Mutating an antibody against a MoaD/ThiS family protein

The target is a MoaD/ThiS family protein from a Clostridia bacterium: MRIKLHLSGPIKTGPYSDQYSAGAGELEIRDRTTPREVLGILDIPPENIIALINGKPVNLDQELSNGDRVVLMLPQSGGEGKTGKL

We start from this antibody Fv, each chain numbered sequentially: VH: QVQLVQSGAEVKKPGASVKVSCKASGYTLGKDPINWVRQAPGQGLEWMGWIIPKHGAKNYAQKVQGRVTMTADTSTSTAYMDLRSLRSDDTAVYYCARVWRTKVDGKEELKEVWGQGTTVTVSS VL: DIVMTQTPLSLSVTPGQPASISCKSSQSLLYSEGINPLYWYLQKPGQPPQLLIYEASNRASGVPDRFSGSGSGTDFTLKISRVEAEDVGIYYCMQSRQAPPTFGQGTKVEIK

All structures and binding outcomes here are computer predictions rather than measurements.

Our first mutant combines H:Leu110Gly, L:Tyr31Phe, L:Pro37Ala and L:Gln98Leu, where H: and L: mark the heavy and light chains and target residues go unprefixed. H:Leu110 packs against Pro15, L:Tyr31 hydrogen-bonds to the Gly9 and Ile11 backbone, L:Pro37 grazes Asp18, and L:Gln98 rests on Ala22. It seems from the prediction that this mutant binds less strongly than the starting design, our current lead. L:Phe31 meets Asp18 instead, and H:Gly110 loses Pro15. The missing hydroxyl and lost packing are both plausible costs.

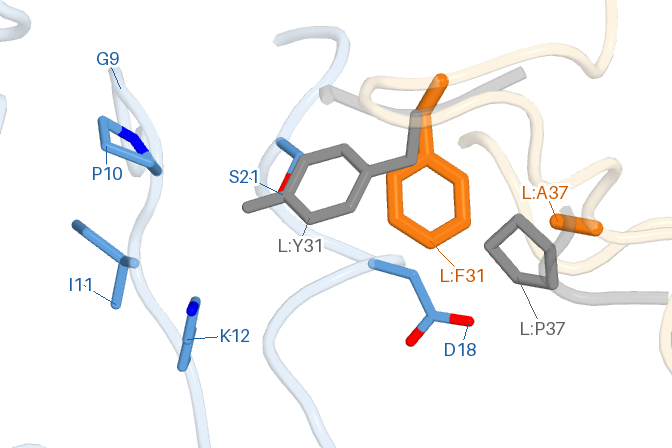
L:Tyr31Phe and L:Pro37Ala near Gly9, Ile11 and Asp18, with old side chains gray, new ones orange and target residues blue. Each close-up shows one of several predicted models, with close polar atoms joined by dashes; the text counts only contacts that most of the models share.

Consider L:Ser96Asn, in CDR-L3, where serine touches Pro15 and pairs backbones with Gln19. It tends to leave predicted binding alone. Asparagine only brushes Ser17 through Gln19, so those serine contacts look dispensable.

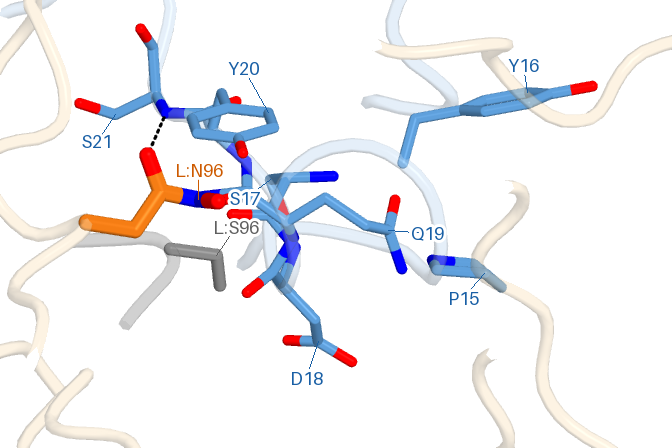
L:Ser96Asn beside the stretch from Pro15 to Ser21.

H:Asn35Arg replaces a CDR-H1 residue lying against Tyr16. Compared with the current lead, it is predicted to enhance affinity, and we carry it forward. Arginine only just reaches Asp18, and H:Asn59 loses its bond to Gln19. Charge attraction to Asp18 may help, though no salt bridge appears.

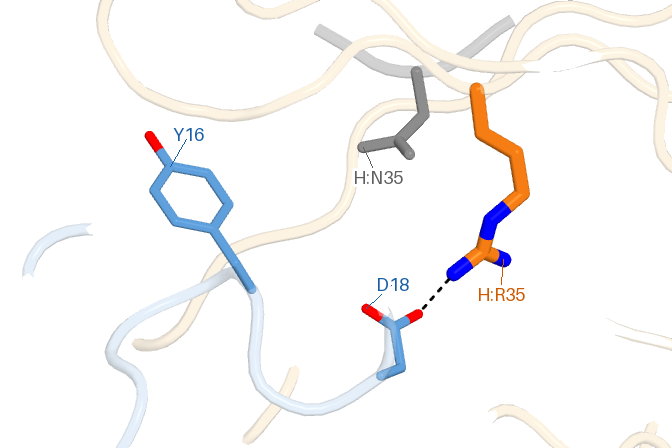
H:Asn35Arg with Tyr16 and Asp18.

L:Ala99 skims Gln19, Ala24 and Gly25. Following L:Ala99His, the antibody is expected to bind about as strongly as before, so the current lead stays. Histidine settles against Gly25, suggesting spare room with little to gain from filling it.

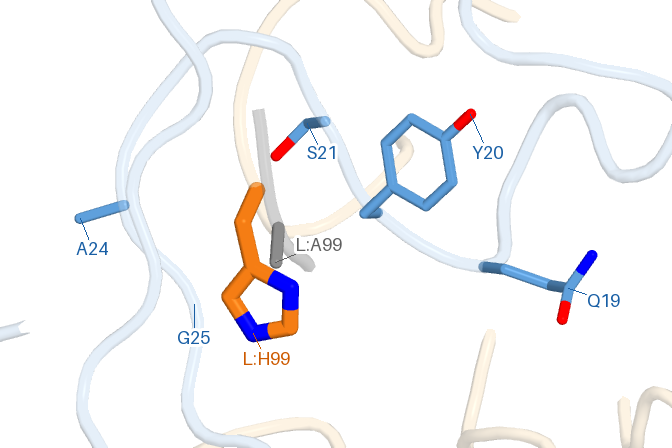
L:Ala99His near Gln19, Ala24 and Gly25.

H:Glu108Leu changes a CDR-H3 residue with no lasting hold on the target. The prediction is a loss of affinity. Leucine makes no lasting contact either, while L:Tyr31 slips off Ser21. The contacts offer no direct explanation.

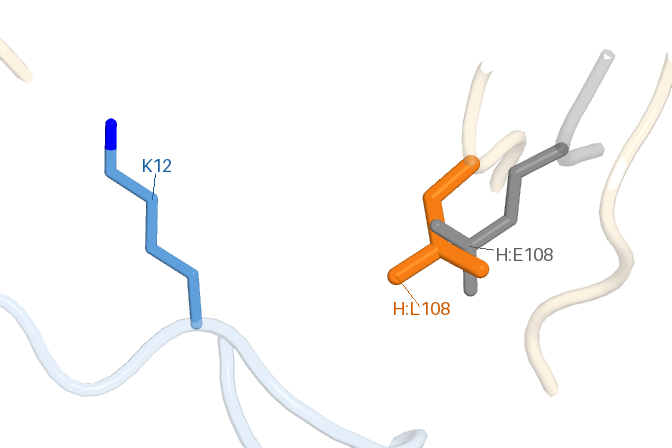
H:Glu108Leu with Lys12.

Next come H:Ile52Leu, L:Glu33Asp and L:Ser96Gln. The isoleucine touches Tyr16 and Ile41, the glutamate lies on Pro10, and the serine bonds to the Asp18 backbone. This mutant seems, in the model, to bind far less strongly than the current lead. H:Leu52 keeps only Ile41, L:Gln96 loses the bond, and both L:Asp33 and L:Ser32 leave Pro10. Even conservative swaps can apparently spoil the fit when combined.

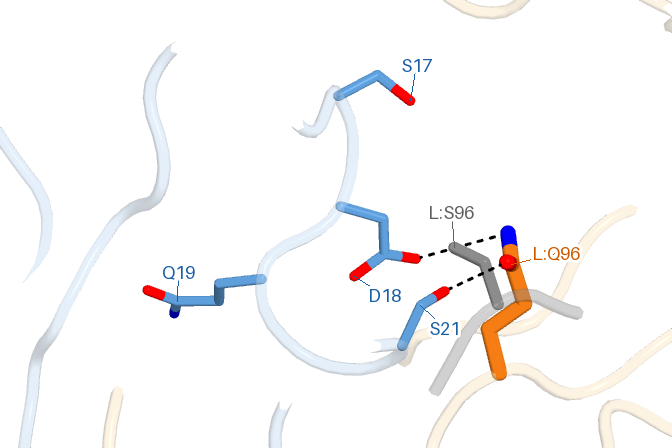
L:Ser96Gln near Ser17, Asp18 and Gln19.

Now consider H:Asn59Tyr, L:Tyr31Pro and L:Pro101Ala. H:Asn59 bonds to Tyr20 and the Glu26 backbone, L:Tyr31 bonds to the Ile11 backbone, and L:Pro101 has no steady partner. Predicted binding hardly changes, and we keep the current lead. The antibody shifts, L:Pro31 lets go, and H:Tyr59 lies against Gln19 and Glu26. Aromatic packing may offset the lost bonds.

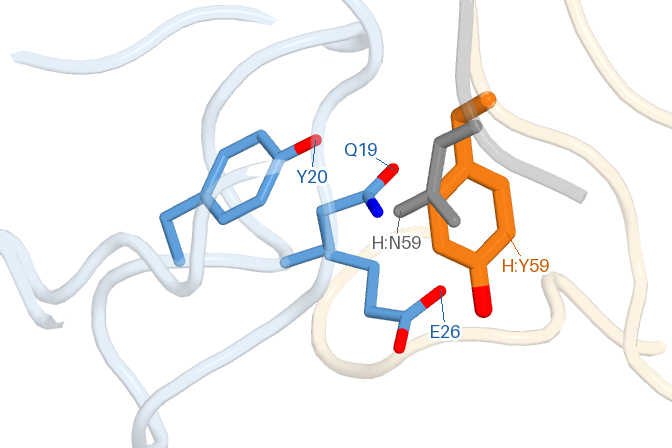
H:Asn59Tyr with Gln19, Tyr20 and Glu26.

The next mutant carries H:Gly56Leu, L:Ser32Thr, L:Tyr39Asn and L:Ser96Gly. H:Gly56 grazes Glu28 and L:Tyr39 grazes Asp18, while the serines bond to the Gly9 and Asp18 backbone, respectively. The set is predicted to preserve the current lead's affinity, and we leave it behind. Both serine bonds vanish, but L:Thr32 stays on Pro10 and H:Lys58 gains a salt bridge to Glu28, perhaps compensating.

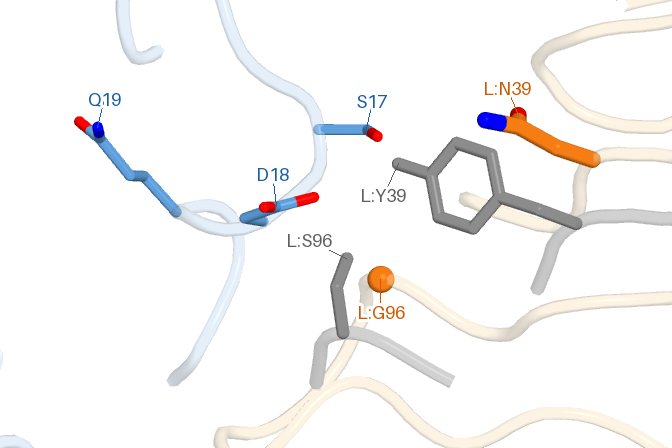
L:Ser96Gly and L:Tyr39Asn with Ser17, Asp18 and Gln19.

Now we take H:Lys31Asn, H:Arg35Asn, H:Val99Ala and L:Ser96Ala. The lysine's backbone bonds to Tyr16, the arginine and valine skim Asp18, and the serine bonds to its backbone. Following these mutations, predicted binding is far weaker, and the model cannot place the antibody reliably. Undoing the helpful arginine probably contributes, but we cannot apportion the loss.

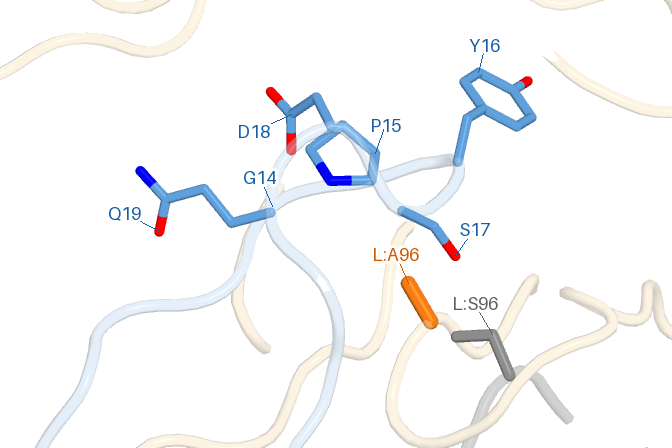
L:Ser96Ala beside Gly14 through Gln19.

H:Arg35Glu, H:Ala57Tyr and H:Asn59Leu alter the arginine near Asp18, an alanine brushing Leu27 through Ile29 and Ile41, and the asparagine bonded to Tyr20 and Glu26. We get a large predicted loss, with no trustworthy binding arrangement. Glutamate might repel Asp18, tyrosine might crowd its neighbors, and leucine's side chain cannot hydrogen-bond.

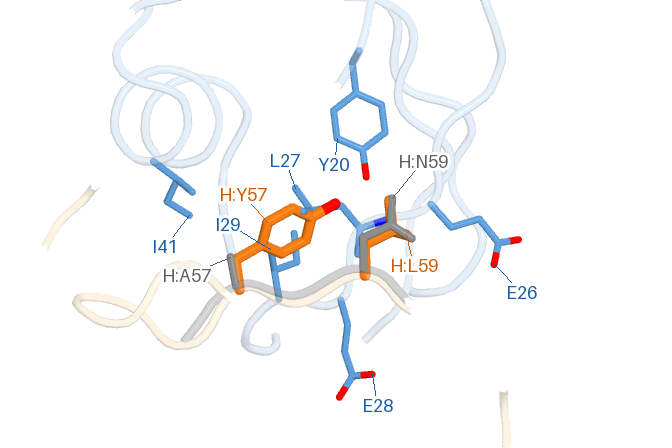
H:Ala57Tyr and H:Asn59Leu, overlaid on the earlier design's pose, near Tyr20, Glu26 through Ile29, and Ile41.

We turn to H:Gly56Asp, L:Ser96His and L:Gln98His. The glycine grazes Glu28, the serine bonds to the Asp18 backbone, and the glutamine brushes Gly23. It seems this mutant binds more strongly in the model, and it becomes the current lead. L:His96 lies against Pro15 and Tyr16 and bonds to the Pro15 backbone, L:His98 covers Ala22, and H:Asp56 edges toward Arg30. Ring packing or charge attraction could be responsible.

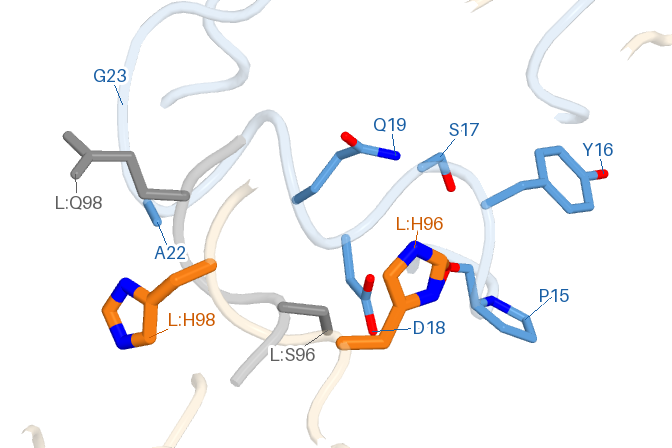
L:Ser96His and L:Gln98His with Pro15, Tyr16, Asp18 and Ala22.

Consider H:Arg35Ser, H:Leu110Ala and L:Ser32Arg. The arginine now skims Pro15, the leucine packs against it, and the serine grazes Pro10. Together they tend to worsen predicted binding. The antibody shifts, and L:Arg32 grips Pro10 and Lys12, but both shortened heavy-chain residues lose contact. The new grip apparently cannot repay the losses around Pro15 and Tyr16.

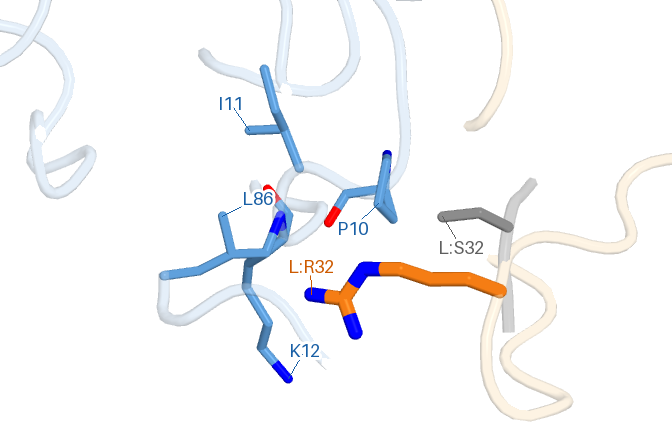
L:Ser32Arg with Pro10, Ile11 and Lys12.

L:His96Ser, on its own, removes the ring touching Pro15 and Tyr16. It is predicted to preserve affinity, and the current lead keeps its histidine. Serine makes only glancing contacts, so the earlier gain probably owes more to H:Asp56, L:His98 or both.

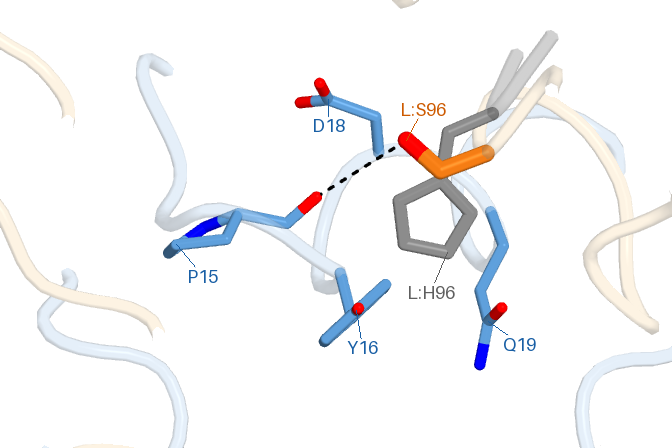
L:His96Ser with Pro15, Tyr16, Asp18 and Gln19.

Next are H:Ala57Leu, H:Arg101Pro and L:Tyr31Phe. The alanine rests on Ile41, the arginine skims Thr13 and Gly14, and the tyrosine holds the Ile11 backbone and Ser21. Following these mutations, the antibody is expected to bind more weakly. H:Leu57 reaches Leu27, Ile29 and Ile41, H:Pro101 meets Pro15 and Tyr16, and L:Phe31 moves to Thr13. But the antibody shifts, pulling H:Ile52 off Ile41 and H:Leu110 off Pro15, so new packing seems to displace old.

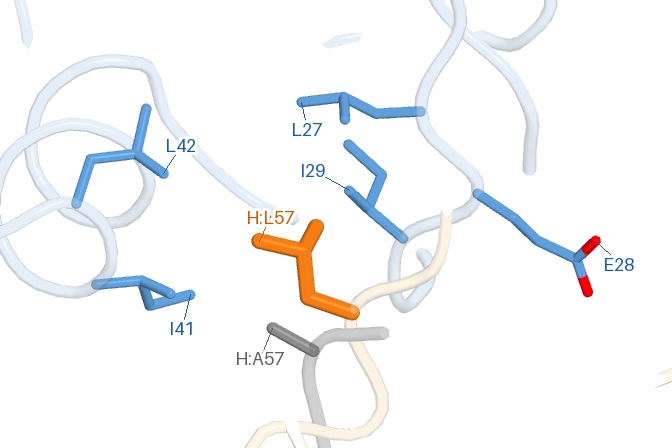
H:Ala57Leu among Leu27, Ile29 and Ile41.

H:Asn59Asp, H:Arg101Tyr and L:Tyr31Glu change that same arginine and tyrosine, plus the asparagine bonded to Tyr20 and Glu26. Predicted affinity falls. H:Tyr101 covers Gly14 and Pro15, but L:Glu31 loses contact, and H:Asp59 trades its partners for a backbone bond to Tyr16. An acid may sit poorly near Glu26.

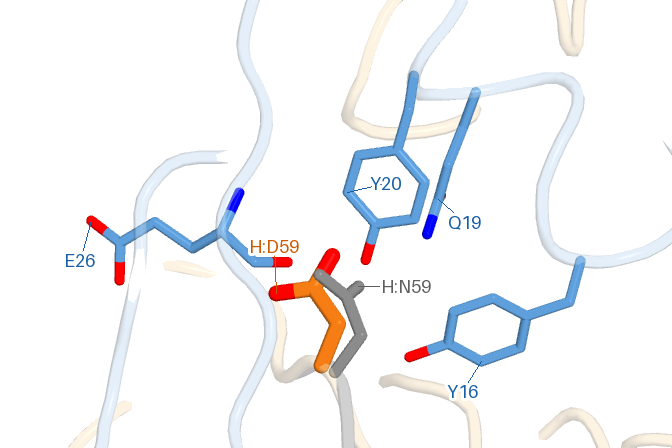
H:Asn59Asp with Tyr16, Tyr20 and Glu26.

Now we combine H:His55Ser, H:Asn59Arg, L:Ser32Trp and L:Arg97Gln, whose original residues meet Ile41, Tyr20 and Glu26, Pro10, and Ala22, respectively. This mutant seems, by computation, to bind about as strongly as the current lead, which stays. The antibody shifts, H:Arg59 keeps the Glu26 backbone bond, and L:Trp32 covers Gly9 and Pro10. That added surface may balance lost packing at Pro15, Tyr20 and Ala22.

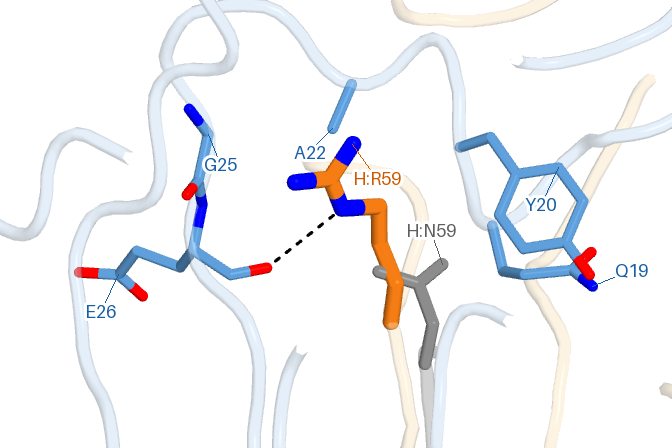
H:Asn59Arg with Tyr20, Gly25 and Glu26.

Consider H:Pro33Trp, H:Trp100Gly, L:Glu33Asn and L:His96Ser. The proline touches Tyr16, the tryptophan has no steady partner, the glutamate grazes Lys12, and the histidine lies on Pro15 and Tyr16. The set tends to improve predicted binding and becomes the current lead. H:Trp33 spans Tyr16 and Leu42, L:Asn33 packs against Pro10 and bonds to the Ile11 backbone, and L:Ser96 bonds to Asp18 and Gln19. H:Gly100 still makes no steady contact. Since the serine alone was neutral, the other mutations probably matter, perhaps through hydrophobic burial and backbone bonding.

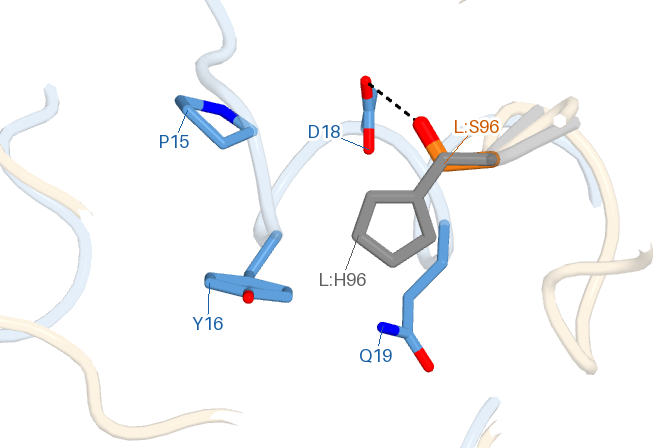
L:His96Ser near Pro15, Tyr16, Asp18 and Gln19.

H:His55Asn replaces a CDR-H2 ring resting on Ile41. Compared with the current lead, it is predicted to reduce affinity. Asparagine still touches Ile41, but H:Val99 loses Pro15. The effect may be indirect, since serine here was tolerated alongside other mutations.

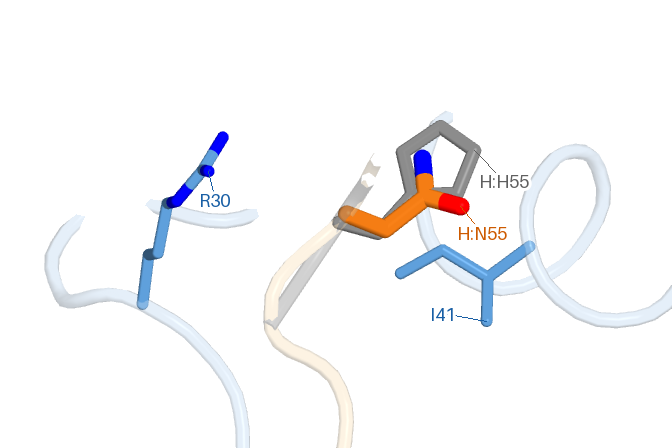
H:His55Asn with Arg30 and Ile41.

Our best design therefore carries H:Pro33Trp, H:Asn35Arg, H:Gly56Asp, H:Trp100Gly, L:Glu33Asn and L:Gln98His. It is predicted to bind far better than the start, with moderate confidence in its interface: VH: QVQLVQSGAEVKKPGASVKVSCKASGYTLGKDWIRWVRQAPGQGLEWMGWIIPKHDAKNYAQKVQGRVTMTADTSTSTAYMDLRSLRSDDTAVYYCARVGRTKVDGKEELKEVWGQGTTVTVSS VL: DIVMTQTPLSLSVTPGQPASISCKSSQSLLYSNGINPLYWYLQKPGQPPQLLIYEASNRASGVPDRFSGSGSGTDFTLKISRVEAEDVGIYYCMQSRHAPPTFGQGTKVEIK

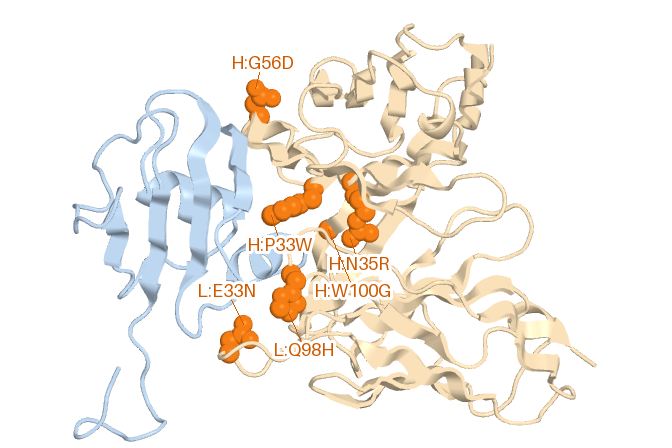
The final complex, with the target pale blue, the antibody pale orange and side chains that differ from the start as orange spheres.

So what does this target want? The predictions favor enclosing Pro15 and Tyr16 with aromatic and aliphatic side chains: H:Trp33, H:Trp50, H:Val99 and H:Leu110. They favor arginine at H:35, the only mutation that helps by itself, which ends up packing against and bonding to Tyr16. Ile41 suits H:Ile52 and H:His55, while H:Lys58 and H:Asn59 bond to the backbone of the Glu26 to Glu28 strand.

On the light chain, the predictions favor hydrogen-bond donors for the Gly9 to Ile11 backbone, namely L:Tyr31, L:Ser32 and L:Asn33. L:Tyr39 and L:Ser96 offer hydroxyls to Asp18, although position L:96 is fairly forgiving, and L:Arg97 and L:His98 cover Ala22.

They argue against leucine at H:108 and asparagine at H:55. More tentatively, since the evidence comes from combined mutations, avoid shrinking H:Leu110, enlarging H:Ala57, putting phenylalanine at L:31, or placing acids at H:35 and H:59.